The target, a Streptomyces ANTAR domain-containing protein, posed a problem of mixed chemistry. Its helices presented a patch rich in leucine and other nonpolar residues, interspersed with polar and charged side chains and bordered by a loop. A binder had to cover the greasy surface without stranding polar groups away from water.

Target sequence: MPGATTPCEERRLLTAGDSARNVDLVAEVLELRSENVELNKALSSRAVIDQARGMVMALAPCSSAPAWGLLVEVSQHCNVKLREVAAALVATTEGEPLPRQMQRELRRALRRLNDRR

Starting nanobody: QVQLVESGGGLVQPGGSLRLSCAASGFTSGFAIVTWVRQAPGKGPEWIAVIWGFIPLDRTDSTKGRFTISRDNAKNTLYLQMTSLKPEDTALYYCAKSRLVVSSLYVKYRGPGTQVTVSS

Folding the sequences together gives this model.
Amino acid sequence: MPGATTPCEERRLLTAGDSARNVDLVAEVLELRSENVELNKALSSRAVIDQARGMVMALAPCSSAPAWGLLVEVSQHCNVKLREVAAALVATTEGEPLPRQMQRELRRALRRLNDRR
Amino acid sequence: QVQLVESGGGLVQPGGSLRLSCAASGFTSGFAIVTWVRQAPGKGPEWIAVIWGFIPLDRTDSTKGRFTISRDNAKNTLYLQMTSLKPEDTALYYCAKSRLVVSSLYVKYRGPGTQVTVSS
């Protein structure tokens, strides 16, 4: 014989559990959507930064670590995010001009890189 | 539509100087990747200088400190100033509108070139 509490507890548990699960599910979906947005943002940022690093490696020329350092240096001196520096550099392949401050700082960073060799 | 025309080559004695010109049309050279390439007889092409927008970049140690690349935006013209020329600098010099694919440069359009001969 099943226990006397099984049907009553199961109905209460299913009713309360369904309501609690629905609230928890909605909260989890919202959290997952937010995390998905942040992950896609991070992936997009890394892609353009990797492209810009490749440009610097080819054009300077230099290896990957000095290219990374150069991008960081330009970002710091321009007081703009690394992704923004990278996006501006990649946009030059589409013919867009580099902002004047960024062009100056890039030129200086490239000169410093060449002097350290 | 895209045209690149080099000039300024010729015969020069060792230690001499030359300034090569690259007149560009059919694109704004301002934010293109434009390169100077040389090819000596029996050798493969050698990338000697790059202009990225307005930023000149040296590409090879063999010309270090002797060649200077520049541009005149008003004339849409790029220059290669060569000094302290050596016999091994004898080559056909051409400019090219290049594209960057991944981390490699490729010539997309080039001019016919100008001959530089360094000889006694």
């Amino acid at each position: 014989m099943p226990g006397a509490t099984t049907p009553c507890e199961e109905r209460r548990l299913l009713t309360a559990g369904d309501s609690a699960r629905n609230v928890d599910l909605v909260a989890e979906v919202l959290e997952l959507r937010s995390e998905n947005v942040e992950l896609n943002k991070a992936l997009s940022s890394r892609a353009v930064i990797d492209q810009a690093r490749g440009m610097v490696m080819a054009l300077a020329p230099c290896s990957s670590a000095p290219a990374w350092g150069l991008l960081v240096e330009v970002s710091q001196h321009c007081n703009v995010k690394l992704r923004e520096v990278a996006a501006a550099l990649v946009a030059t392949t589409e013919g867009e001009p580099l902002p004047r401050q960024m062009q100056r700082e890039l030129r200086r960073a490239l000169r410093r890189l060449n002097d350290r060799r | 539509q895209v045209q690149l025309v080099e000039s300024g080559g010729g015969l020069v004695q060792p230690g001499g100087s030359l300034r090569l010109s690259c007149a560009a049309s059919g694109f704004t050279s301002g934010f293109a990747i434009v390169t100077w390439v040389r090819q000596a007889p029996g050798k493969g092409p050698e990338w000697i200088a790059v202009i990225w927008g307005f930023i000149p970049l040296d590409r090879t140690d063999s010309t270090k400190g002797r060649f200077t690349i520049s541009r005149d935006n008003a004339k849409n013209t790029l220059y290669l100033q060569m000094t302290s020329l050596k016999p091994e600098d004898t080559a056909l010099y051409y400019c090219a509108k290049s594209r960057l694919v991944v981390s490699s440069l490729y010539v997309k359009y080039r001019g016919p070139g100008t001959q530089v001969t360094v000889s006694s």

All structures and binding effects came from a model's assessment of the interface, and none was measured. Numbering is sequential along each chain, and residues belong to the nanobody unless assigned to the target. Each step was compared with the incumbent, the best design up to that point.

## Step 1: F54D

F54 in CDR2 lay against target Q103 and made a backbone hydrogen bond to target R107. Its replacement by aspartate was predicted to improve binding and was kept. D54 hydrogen-bonded to target Q103, and I55 gained contact with target L110. An acid probably suited these polar neighbours better than a phenyl ring.

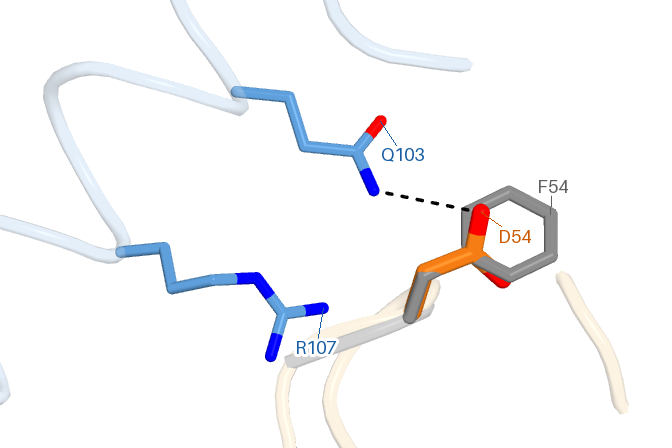
F54D beside target Q103 and R107, with the old side chain gray, the new one orange and target residues blue. These views use one predicted model apiece and draw its polar contacts as dashes; some don't hold up in repeat predictions, and the text doesn't count them.

## Step 2: I55M/R59Y

In CDR2, I55 rested on target L106 and L110, while R59 hydrogen-bonded to the backbone of target A58 and touched target P61. The pair was predicted to be severely damaging and was dropped. No reliable pose emerged, so losses of branched packing and of the hydrogen bond both remained possible causes.

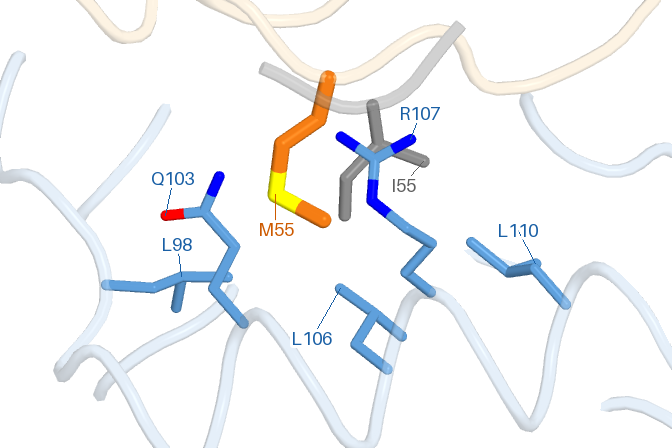
I55M laid onto the earlier pose, near target L106, R107 and L110.

## Step 3: F31L/A32Y

In CDR1, F31 touched target P97, and A32 had no consistent partner. These replacements were predicted to improve binding greatly, giving a new incumbent. Y32 lay against target T92, G95, P97 and L98, hydrogen-bonding to the target's L98 backbone and Q103, while L31 made no lasting contact. The pose shifted, bringing I33 onto target T92 and T93, and V50 onto target L59. Tyrosine's ring and hydroxyl plausibly suited this mixed surface, although the replacements were not tested separately.

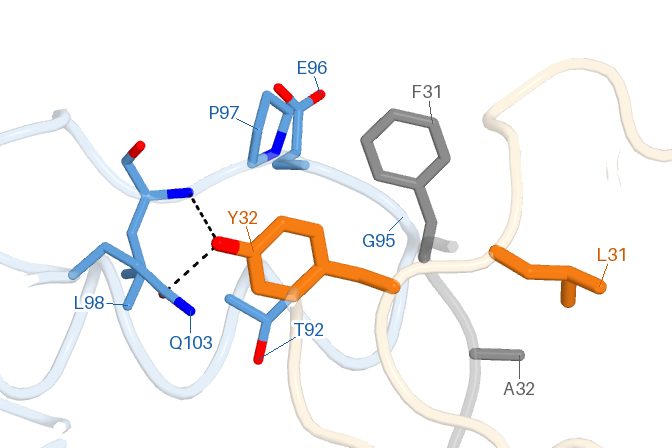
F31L/A32Y near target T92, G95, P97, L98 and Q103.

## Step 4: I33S/S103N

I33 now contacted target L59, T92 and T93, whereas S103 in CDR3 only grazed target D50, Q51, G54 and M55. Changing both was predicted to impair binding severely, and the incumbent stood. The variant could not be placed with confidence. Loss of isoleucine's nonpolar bulk seemed the likelier cause, but was not isolated.

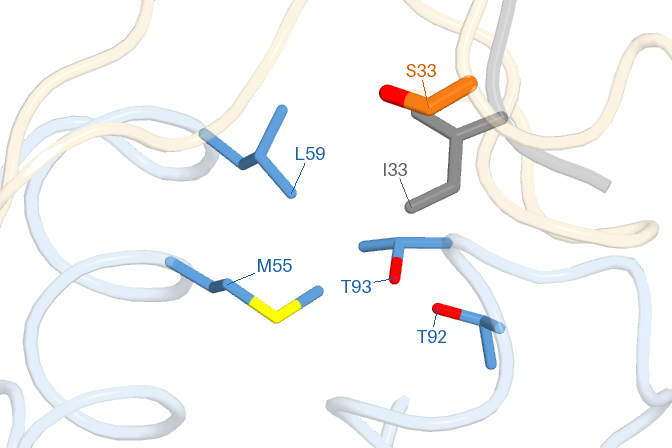
I33S beside target M55, L59, T92 and T93.

## Step 5: V102G

V102 in CDR3 merely brushed target Q51. Glycine was predicted to be highly damaging and was rejected. It skimmed target G54 and M55, while I33 lost target T92 and T93, and W52 lost a backbone hydrogen bond to target Q103. Valine's own contacts did not explain this; perhaps glycine loosened the loop.

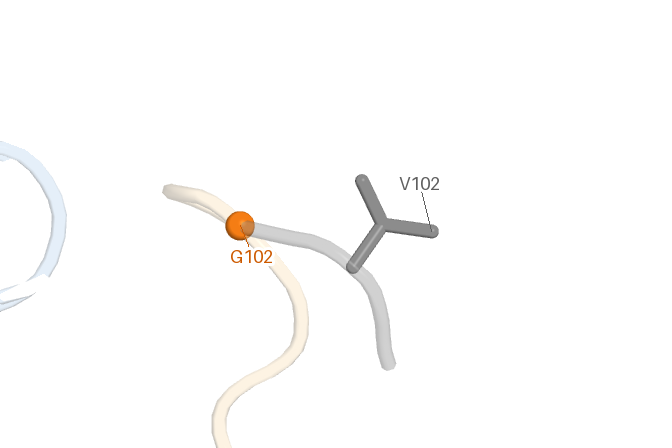
V102G, with the old binder laid onto the new pose and no target residue close enough to draw.

## Step 6: W52H

W52 in CDR2 sat among target M55, L59, L89, L106 and L110, with a hydrogen bond to target T92 and a backbone one to target Q103. Histidine was predicted to impair binding greatly and was discarded. There was no dependable pose, but the smaller, more polar ring presumably underfilled this hydrophobic pocket.

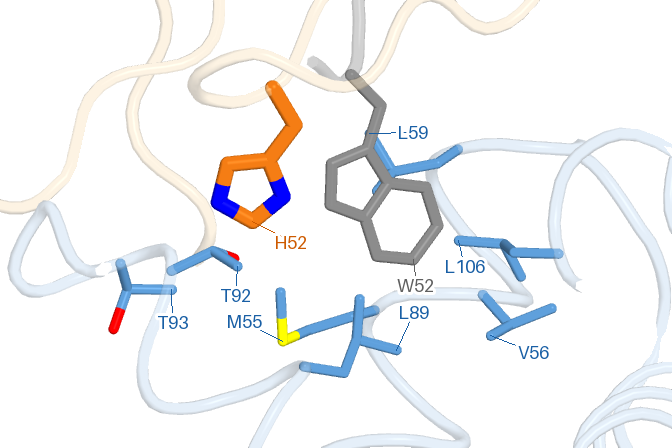
W52H among target M55, L59, L89, T92 and L106.

## Step 7: I33D/R59L

This step altered I33, which touched target L59, T92 and T93, and R59, the partner of target A58 and P61. It was predicted to be very damaging, and neither replacement was kept. The complex was too uncertain to interpret. A charge beside leucine and a lost hydrogen-bond donor could each have been costly.

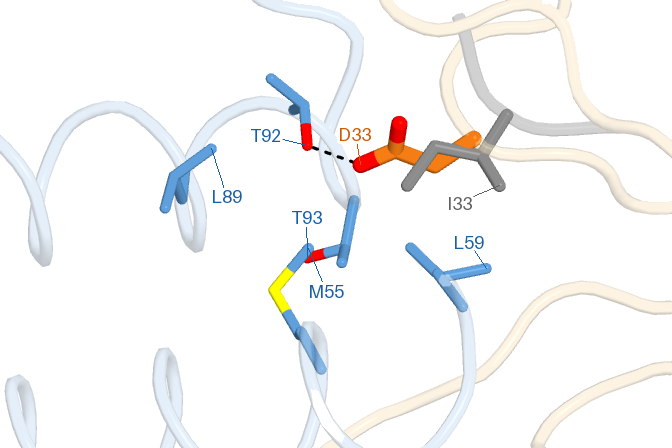
I33D near target L59, T92 and T93.

## Step 8: Y32R

Y32 covered the target loop around P97 and hydrogen-bonded to target L98 and Q103. Arginine was predicted to be tolerated, with no clear gain, so tyrosine stayed. R32 contacted target T92, G95, E96 and P97 and bonded to the target's G95 backbone, though W52 lost its backbone bond. Another long side chain with a flat, polar end could apparently serve here.

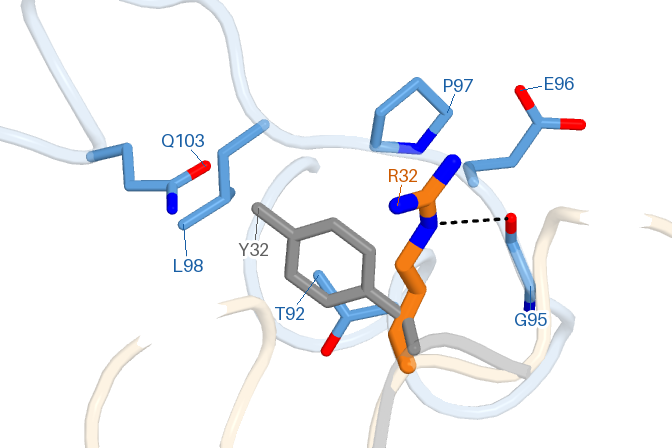
Y32R against target T92, G95, E96 and P97.

## Step 9: W52D

Aspartate took the place of W52 amid the target's M55 and surrounding leucines. This was predicted to impair binding severely, leaving the incumbent unchanged. No trustworthy pose resulted. As with histidine, lost bulk was a likely cause, here compounded by putting a charge in a nonpolar pocket.

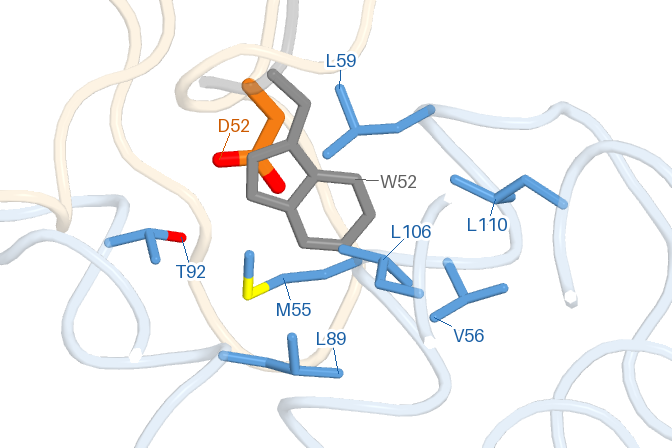
W52D laid onto the earlier pose, among target M55, L59, L89, L106 and L110.

## Step 10: S98L

S98 in CDR3 lay just within reach of target T93. Leucine was predicted to be advantageous and was carried forward. It only brushed target L59 and T93, but L105 gained contact with target M55. The benefit may have been indirect, through better support of CDR3.

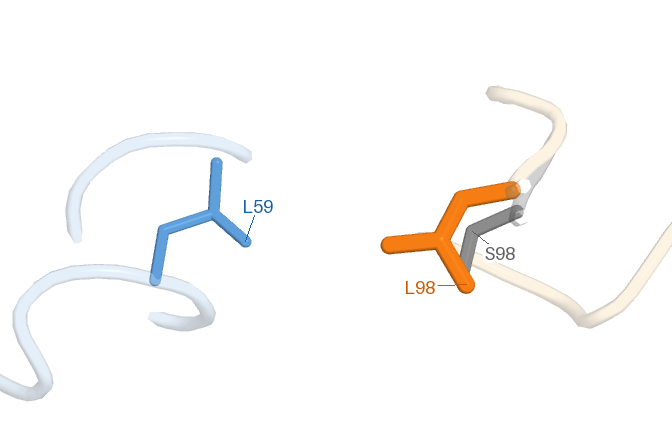
S98L near target L59.

## Step 11: S29K

S29 in CDR1 hydrogen-bonded to the backbone of target E94. Lysine was predicted to leave binding about unchanged and was not adopted. K29 formed a salt bridge with target E96, and W47 picked up target A58. One polar interaction had seemingly been traded for another of similar worth.

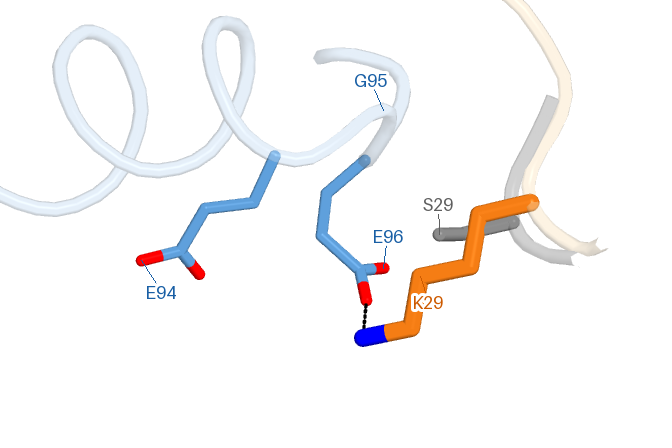
S29K beside target E94, G95 and E96.

## Step 12: L57T/S103N

L57 in CDR2 touched target L59 and L110, while S103 skimmed the target helix around Q51. The combination was predicted to impair binding and was set aside. T57 bonded to the backbone of target L59 in place of the leucine packing, N103 remained marginal, and W52 lost its backbone bond. Reduced hydrophobic cover was a plausible cause, though asparagine, also present in step 4, could have contributed.

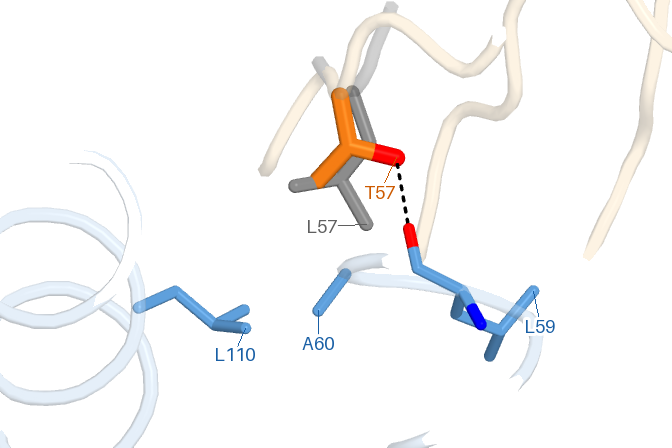
L57T near target L59, A60 and L110.

## Step 13: L105Y

L105 in CDR3 rested on target M55 and L59. Tyrosine was predicted to be damaging, so leucine remained. Y105 lay on target A58 and L59 instead. W52 gained target V56, but hydrogen bonds from S29 to target E94 and from V102 to target Q51 disappeared. The larger ring may have nudged the interface out of register.

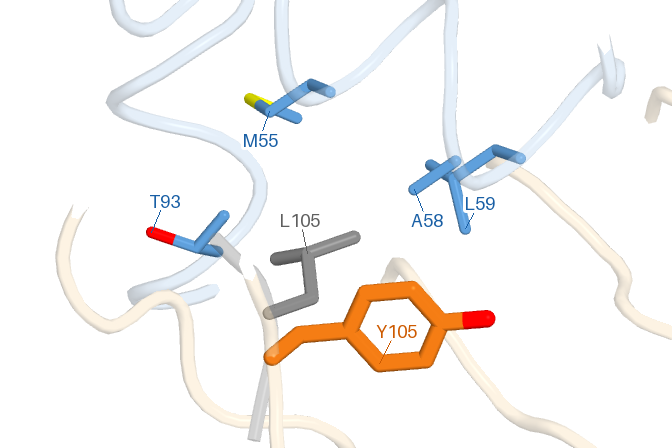
L105Y beside target M55, A58 and L59.

## Step 14: W52T/D54Y

W52 filled the hydrophobic pocket, and D54 by now had a salt bridge to target R107 alongside its bond to target Q103. Replacing both was predicted to impair binding greatly, and the incumbent held. No convincing pose was found. Removing the indole and the charge could both have mattered.

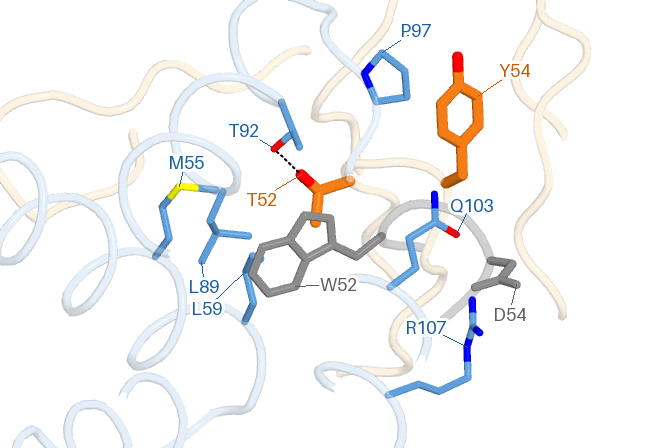
W52T/D54Y near target M55, L59, Q103 and R107.

## Step 15: W52Y/L100H

W52 shared target M55 with L100 of CDR3, which also touched target Q51, V90 and T93. The double replacement was predicted to be severely damaging and was rejected. Y52 kept both hydrogen bonds but no longer reached target L89 or L110, and H100 had no stable contact. I33, V102 and L105 also lost interactions. Poorer nonpolar packing at either replaced position could explain the result.

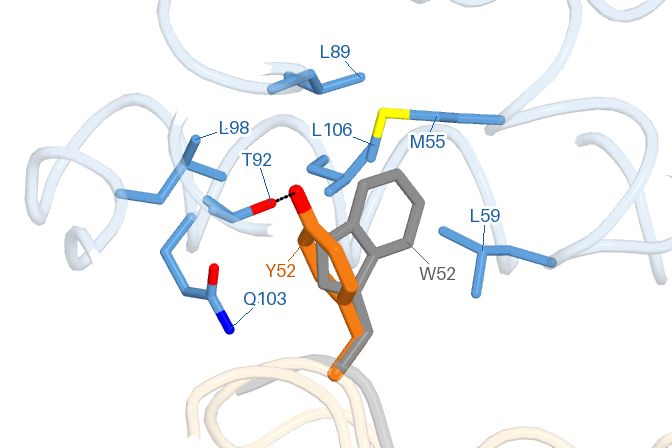
W52Y among target M55, L59, L89, T92 and L106.

## Step 16: L100I/L105P

L100 spanned target Q51, M55, V90 and T93, and L105 covered target M55 and L59. This pair was predicted to impair binding sharply and was not retained. I100 contacted target M55 and L59, while P105 scarcely reached target A58. S103 gained target G54, but the hydrogen bonds from K97 to target T93 and from V102 to target Q51 were lost. Altered branching or proline's constrained backbone may have reshaped CDR3.

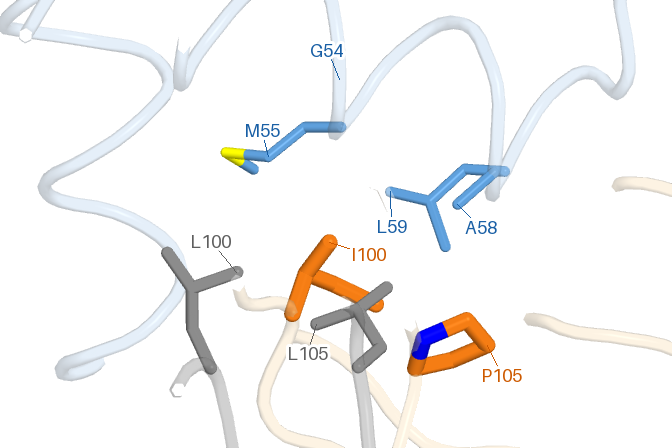
L100I/L105P, with the old binder laid onto the new pose, near target G54, M55, A58 and L59.

## The resulting design

The best design, reached at step 10, carried F31L/A32Y/F54D/S98L and was predicted to bind far better than the start, with a confidently modelled interface.

Final sequence: QVQLVESGGGLVQPGGSLRLSCAASGFTSGLYIVTWVRQAPGKGPEWIAVIWGDIPLDRTDSTKGRFTISRDNAKNTLYLQMTSLKPEDTALYYCAKLRLVVSSLYVKYRGPGTQVTVSS

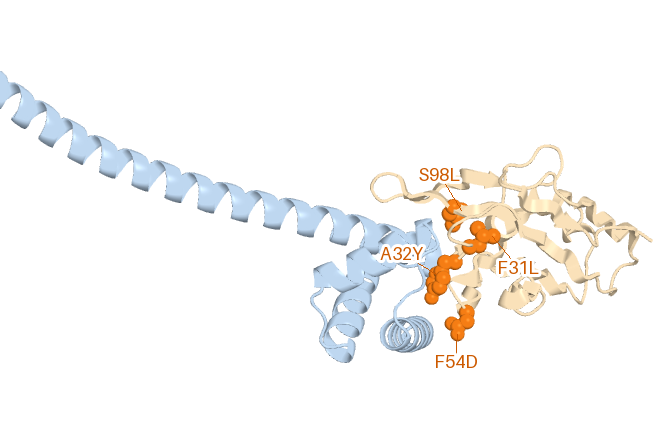
The final complex, with the target pale blue, the binder pale orange and side chains that differ from the start as orange spheres.

The predictions favored a hydrophobic centre: tryptophan at 52 in the target's pocket of M55 and leucines, supported by aliphatic I33, I55, L57, L100 and L105, although most of those were tested only in pairs. At the edge they favored aspartate at 54 facing target Q103 and R107, and a large hydrogen-bonding residue at 32, tyrosine or arginine, against the target loop. R59 supplied a further hydrogen bond, and position 29 accepted serine or lysine. In CDR3, leucine at 98 and valine at 102 were preferred despite little side-chain contact. The predictions argued against smaller or more polar residues in the hydrophobic centre, glycine at 102, and tyrosine or possibly proline at 105.